Student: The target is a YwqK family antitoxin from a Flavobacteriaceae toxin-antitoxin system.

Target sequence: YFNGLEEGTTKKWYANKQLAEKRLYVDGKKEGIHKGWWENGNKKFEFAVSNDEYTNEFKEWNSNGLLVKHFHYKNGQENGSQKLFYENGKVKANYVIINGKRYGLLGTKNCKNVSDSIFNSK

Starting nanobody: QVQLQESGGGLVQPGGSLRLSCIASGRTSEIKLMGWFRQVPGKERTFVSGIFSEGGGTYYVNSVKGRFTISRDRAKNTVYLQMNSLKPEDTAVYYCAALGNNSGDFYWGQGTQVTVSS

Tutor: All structures and outcomes here come from computation, so "stronger" and "weaker" describe predictions, not measured affinities.

Student: Numbering each chain sequentially, what consequence do the nanobody swaps p.Lys32Leu and p.Asn101Thr have for binding?

Tutor: Predicted binding is about unchanged, so the parent, our best design so far, stays. In CDR1, Leu32 still packs against target Val96 but loses lysine's hydrogen bonds to Ser81, Asn94 and the Tyr95 backbone. In CDR3, Thr101 keeps asparagine's bonds to target Ser81 and Lys83. The lysine's bonds therefore seem dispensable.

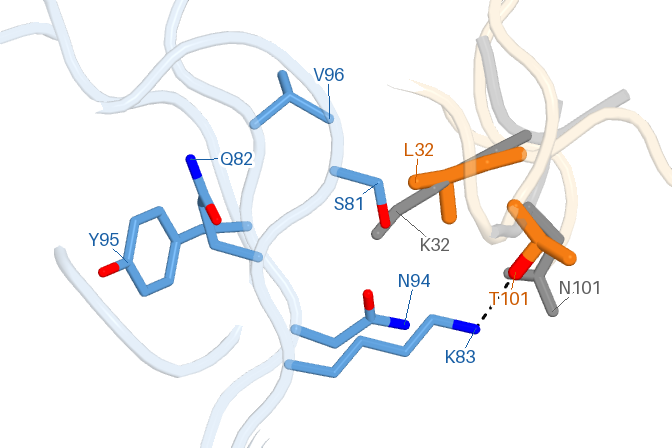
Swaps p.Lys32Leu and p.Asn101Thr near target Ser81, Lys83 and Val96, with old side chains gray, new ones orange and target residues blue. Throughout, dashed lines are the polar contacts of just the one model drawn; the description keeps to bonds found in a majority of the models.

Student: What is the net effect of p.Phe52Thr, p.Tyr59Met and p.Ser103Glu?

Tutor: A large predicted loss, with no reliable pose. The parent's CDR2 rings, Phe52 and Tyr59, both rest against target Tyr103, while its Ser103 bonds backbone to backbone with target Ser81. Removing both rings may cost a packing surface, though the glutamate could also be responsible.

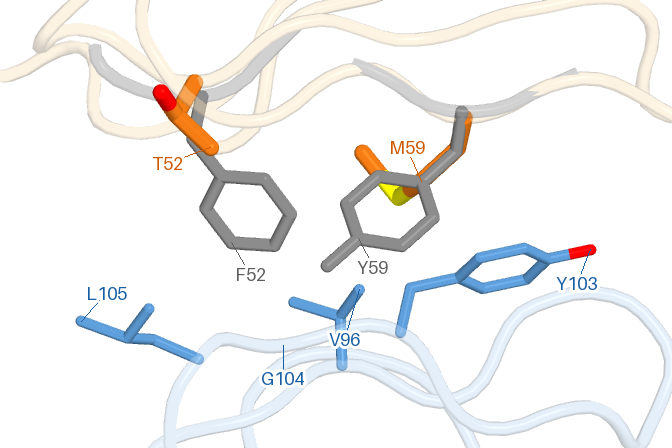
Swaps p.Phe52Thr and p.Tyr59Met on the parent's pose, beside target Val96, Tyr103 and Gly104.

Student: Are p.Lys32Ser, p.Gly56Leu and p.Ser103Leu enhancing, neutral or detrimental?

Tutor: Strongly detrimental in the prediction, and the docking becomes uncertain. Serine may be too short to reach target Val96 as Lys32 does. The leucines add bulk at CDR2's Gly56, which grazes target Leu105, and at the backbone link to Ser81.

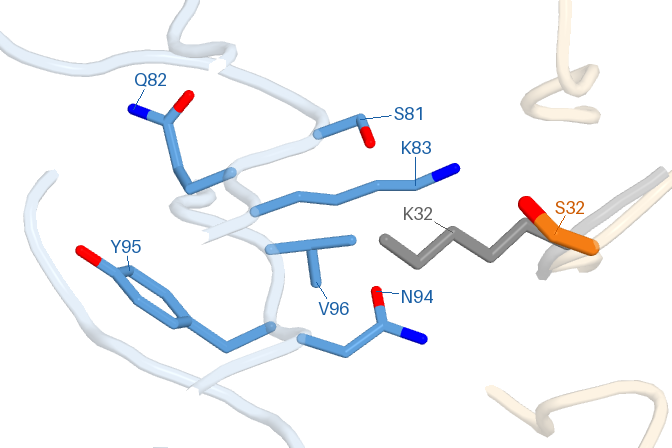
Swap p.Lys32Ser on the parent's pose, near target Ser81, Asn94 and Val96.

Student: Evaluate p.Asn101Tyr with p.Asn102Gly: better, worse or equivalent?

Tutor: A worse predicted binder, without a trustworthy pose. Both parent asparagines hydrogen-bond to target Lys83, and Asn102 also lies against His70. A bulky ring and a flexible glycine may serve that polar patch poorly.

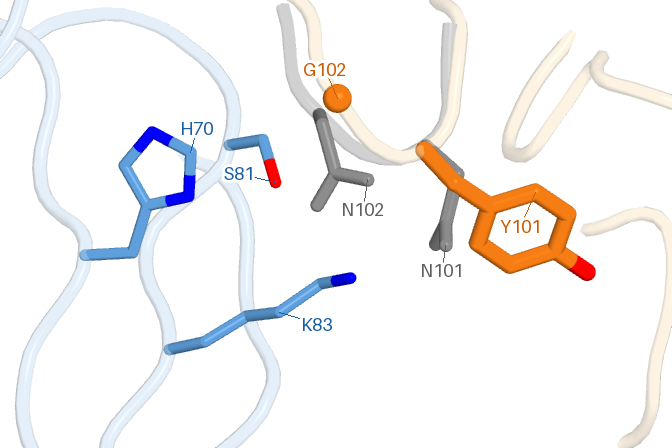
Swaps p.Asn101Tyr and p.Asn102Gly on the parent's pose, beside target His70, Ser81 and Lys83.

Student: Do p.Gly104Met and p.Phe106Leu weaken or strengthen binding?

Tutor: They greatly weaken predicted binding, leaving the placement unresolved. In the parent's CDR3, the Gly104 backbone bonds to target Asn79 and Phe106 packs against Ile98. Methionine offers little hydrogen bonding and leucine has less surface than the ring, so either could matter.

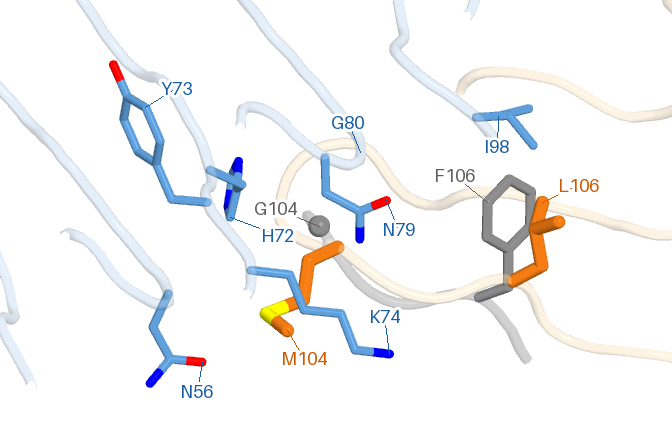
Swaps p.Gly104Met and p.Phe106Leu with target His72, Asn79 and Ile98.

Student: What follows from p.Leu99Tyr and p.Asn102Tyr?

Tutor: Modelled binding becomes much weaker, with no dependable pose. CDR3's Leu99 fits against target Gly80, Ser81 and Val96, where tyrosine may be too large. The other tyrosine removes the amide that Asn102 offers target Lys83.

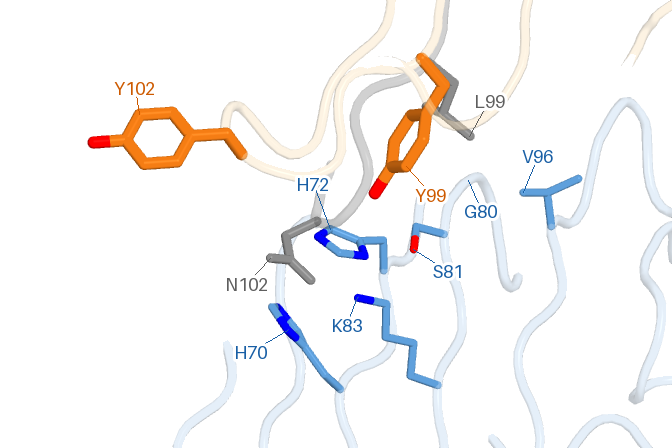
Swaps p.Leu99Tyr and p.Asn102Tyr on the parent's pose, near target Ser81, Lys83 and Val96.

Student: What is the net result of p.Phe52Met, p.Leu99Tyr and p.Ser103Gly?

Tutor: A large predicted loss and an uncertain complex. Tyr99 recurs, which supports crowding without proving it. This variant also removes the Phe52 ring from target Val96 and Tyr103, and may loosen the backbone facing Ser81.

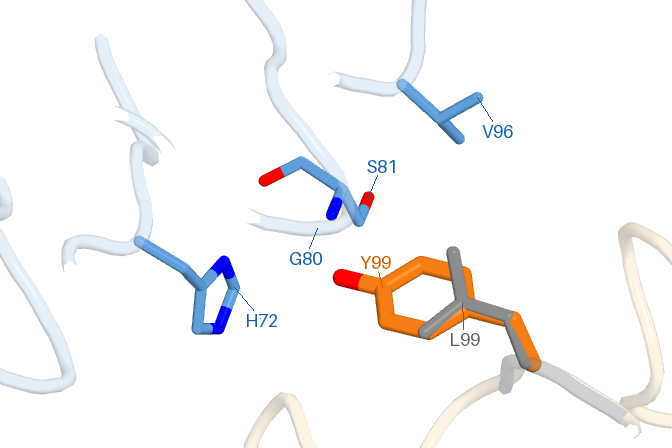
Swap p.Leu99Tyr on the parent's pose, beside target Gly80, Ser81 and Val96.

Student: How would you classify p.Glu54Ile with p.Gly104Gln?

Tutor: Enhancing, by prediction, and this becomes the parent. Where glycine offered only a backbone bond to target Asn79, Gln104 packs against His72 and Asn79 and hydrogen-bonds to Asn79 and the Tyr73 backbone. Its long, amide-tipped side chain plausibly suits this polar site. CDR2 position 54 has no lasting contact before or after, but its contribution cannot be excluded.

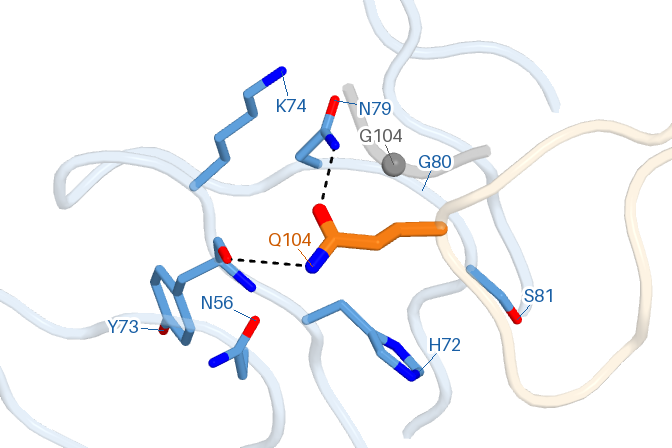
Swap p.Gly104Gln among target His72, Tyr73 and Asn79.

Student: Do p.Asn101Tyr and p.Phe106Arg make a better, worse or equivalent binder?

Tutor: A far worse one in the prediction, with no convincing pose. Arginine puts a charge where Phe106 meets the hydrophobic target Ile98. Tyrosine again replaces Asn101, whose backbone bonds to target Ser81, so the blame is unclear.

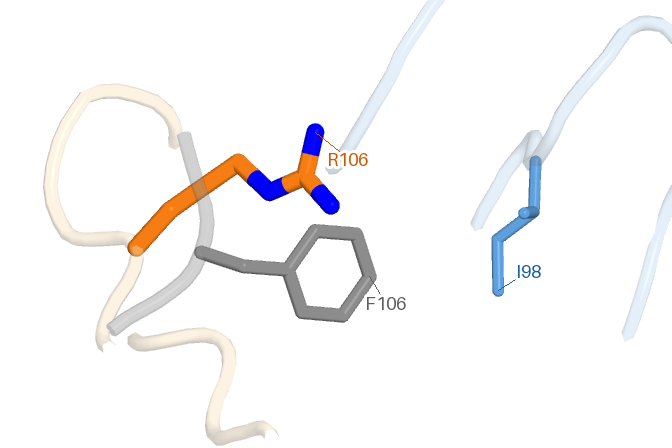
Swap p.Phe106Arg on the parent's pose, beside target Ile98.

Student: Do p.Lys32Leu, p.Gly55Glu and p.Asn101Gln strengthen or weaken binding?

Tutor: They strengthen predicted binding, and all carry forward. The pose shifts. Gln101 trades the backbone bond to target Ser81 for bonds to Lys83 and the Asp116 backbone, plus packing on Ser115. Leu32 gives up lysine's hydrogen bonds and only brushes the target, CDR2's Glu55 newly grazes target Asn110, and binder Asn102 loses a bond to His70. Glutamine's extra reach is a plausible cause, though it is not isolated.

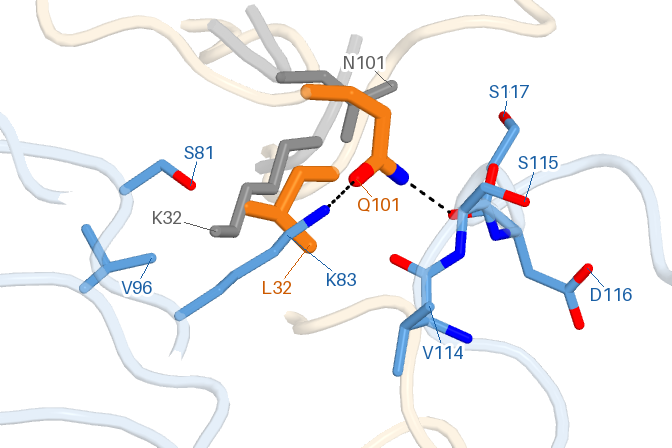
Swaps p.Lys32Leu and p.Asn101Gln near target Lys83, Val96, Ser115 and Asp116.

Student: What do p.Gly57Ser and p.Gly100Tyr do to binding?

Tutor: Predicted binding becomes stronger, giving a new parent. Neither position, in CDR2 and CDR3 respectively, holds a steady contact before or after. Elsewhere, binder Thr28 gains packing on target Phe119, and framework Arg74 gains a bond to Asn120. Replacing glycines might steady the loops, but the contacts do not show how.

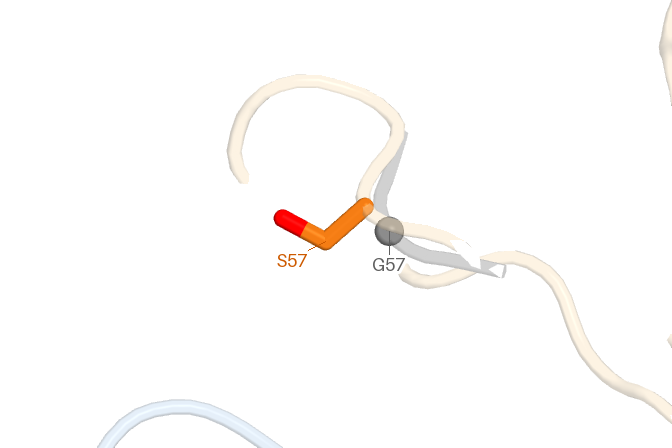
Swap p.Gly57Ser, with no target residue close enough to draw.

Student: What is the net effect of p.Tyr59Leu and p.Leu99Ile?

Tutor: A large computed loss, with no credible pose. Tyr59 packs against target Tyr103 and Gly104, and Leu99 against Val96. Both replacements are hydrophobic, so shape probably matters: one loses a flat ring, and the other branches closer to the backbone.

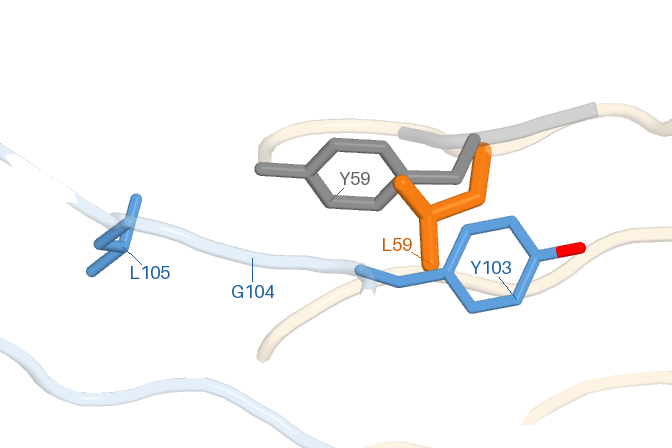
Swap p.Tyr59Leu beside target Tyr103, Gly104 and Leu105.

Student: Are p.Leu32Val and p.Ser103Gly enhancing, neutral or detrimental?

Tutor: Severely detrimental, as predicted, and the docking is doubtful. Leu32 now packs against target Ser81 and Val96, which the shorter valine may not reach. Glycine could also loosen the backbone pairing with Ser81.

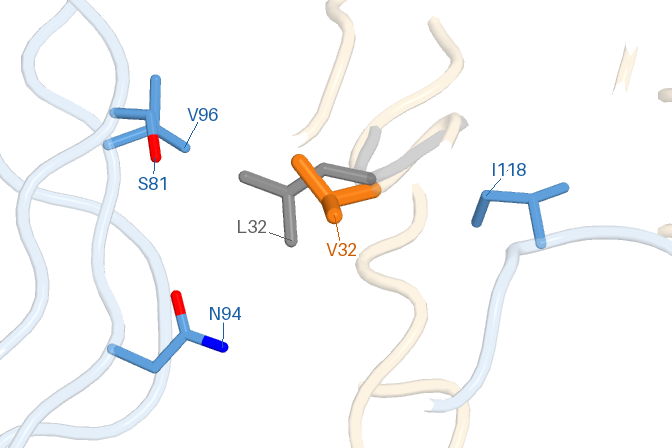
Swap p.Leu32Val near target Ser81, Val96 and Ile118.

Student: How do you rate p.Ile54Asp, p.Tyr100Gly and p.Gln101Asn?

Tutor: A much worse predicted binder, in a shifted pose. Ile54 packs on target Asn94 in this parent, and aspartate loses that contact. The shorter Asn101 keeps target Lys83 but misses the Asp116 backbone, while position 100 still has no steady contact. Binder Ala24 and Thr28 also leave target Phe119, and Thr28 loses its bond to Ser117. A looser hold on the target's C-terminal tail may explain the drop.

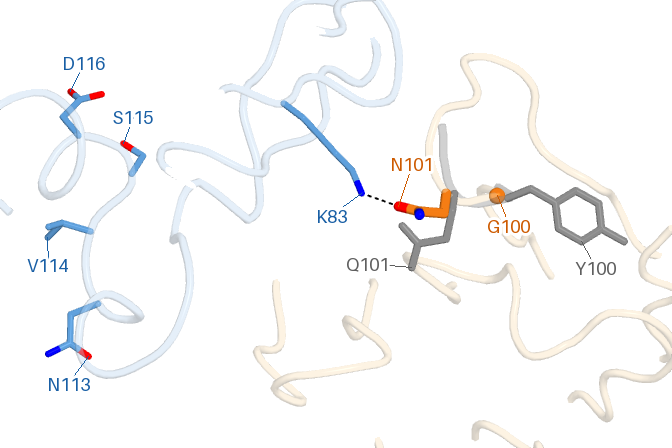
Swaps p.Gln101Asn and p.Tyr100Gly near target Lys83, Ser115 and Asp116.

Student: Do p.Leu33Tyr and p.Phe106Ser weaken or strengthen binding?

Tutor: They sharply weaken modelled binding, and no pose is reliable. CDR1's Leu33 only skims target Val96 and Ile98, yet tyrosine may not fit there. Serine removes the Phe106 ring from Ile98, as every unfavorable swap at that position does.

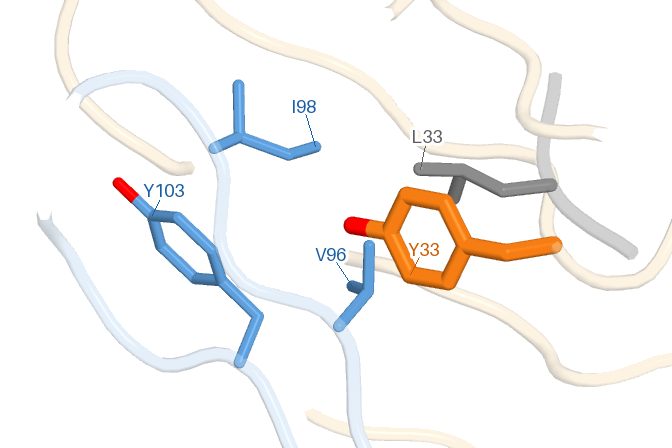
Swap p.Leu33Tyr near target Val96, Ile98 and Tyr103.

Student: What consequence do p.Ile31Ser, p.Ile54Val and p.Ser103Gly have?

Tutor: Predicted binding becomes far weaker, and the pose moves. CDR1's Ile31 packs on target Ile118 and Phe119 and bonds through its backbone to Ser117 and Ile118, whereas Ser31 keeps no steady contact. Val54 loses target Asn94, and binder Ala24 and Thr28 again release the tail. Gly103 retains the backbone bond to target Ser81, while binder Phe52 gains packing on Tyr103 and Gln104 a backbone bond to Asn79. The lost hydrophobic contacts look like the likelier cause.

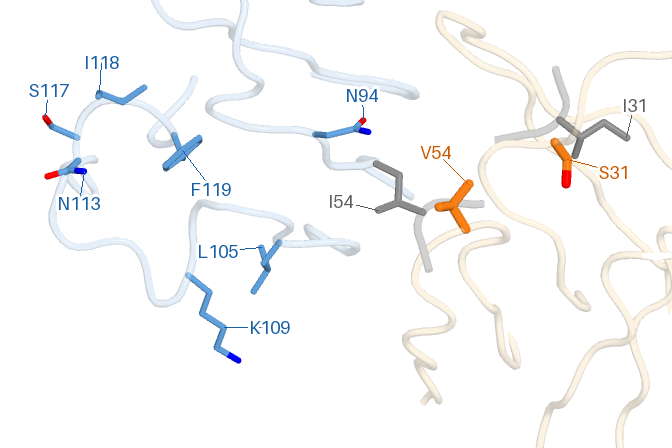
Swaps p.Ile31Ser and p.Ile54Val near target Asn94, Ser117, Ile118 and Phe119.

Student: Which design is best overall?

Tutor: The parent from round eleven, carrying p.Lys32Leu, p.Glu54Ile, p.Gly55Glu, p.Gly57Ser, p.Gly100Tyr, p.Asn101Gln and p.Gly104Gln. Its predicted binding is far better than the starting design's, with moderate confidence in the interface.

Final sequence: QVQLQESGGGLVQPGGSLRLSCIASGRTSEILLMGWFRQVPGKERTFVSGIFSIEGSTYYVNSVKGRFTISRDRAKNTVYLQMNSLKPEDTAVYYCAALYQNSQDFYWGQGTQVTVSS

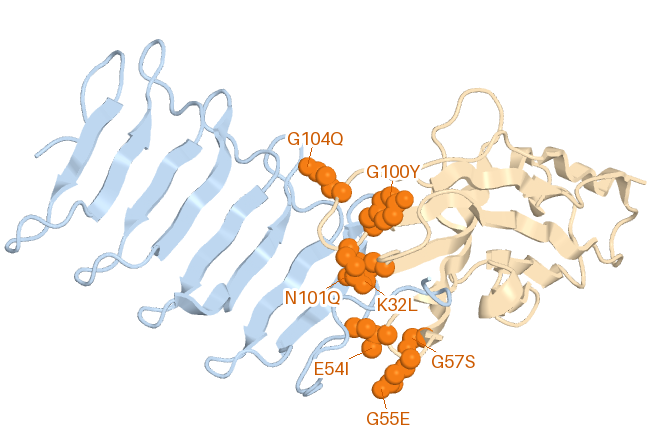
The whole final complex, target pale blue and binder pale orange, with side chains that differ from the start as orange spheres.

Student: What does this target want from a binder?

Tutor: The predictions favor hydrophobic cover for its strands. Binder Leu32, Phe52 and Leu99 meet target Val96, binder Phe37, Phe47 and Phe106 meet Ile98, and binder Phe47 and Tyr59 meet Tyr103.

They also favor polar CDR3 residues with enough reach: Gln101 and Asn102 toward target Lys83, Gln104 toward Asn56 and Asn79, and Ser103 pairing its backbone with Ser81. The tail's Ile118 and Phe119 appear to want nonpolar neighbors such as binder Ile31 and Met34, with Arg74 bonding to target Asn120.

They disfavor removing the rings at binder positions 52, 59 and 106, shortening 31, 32 or 54, putting tyrosine at 99, 101 or 102, and replacing Ser103. Every round combines swaps, so each single-position preference remains an inference.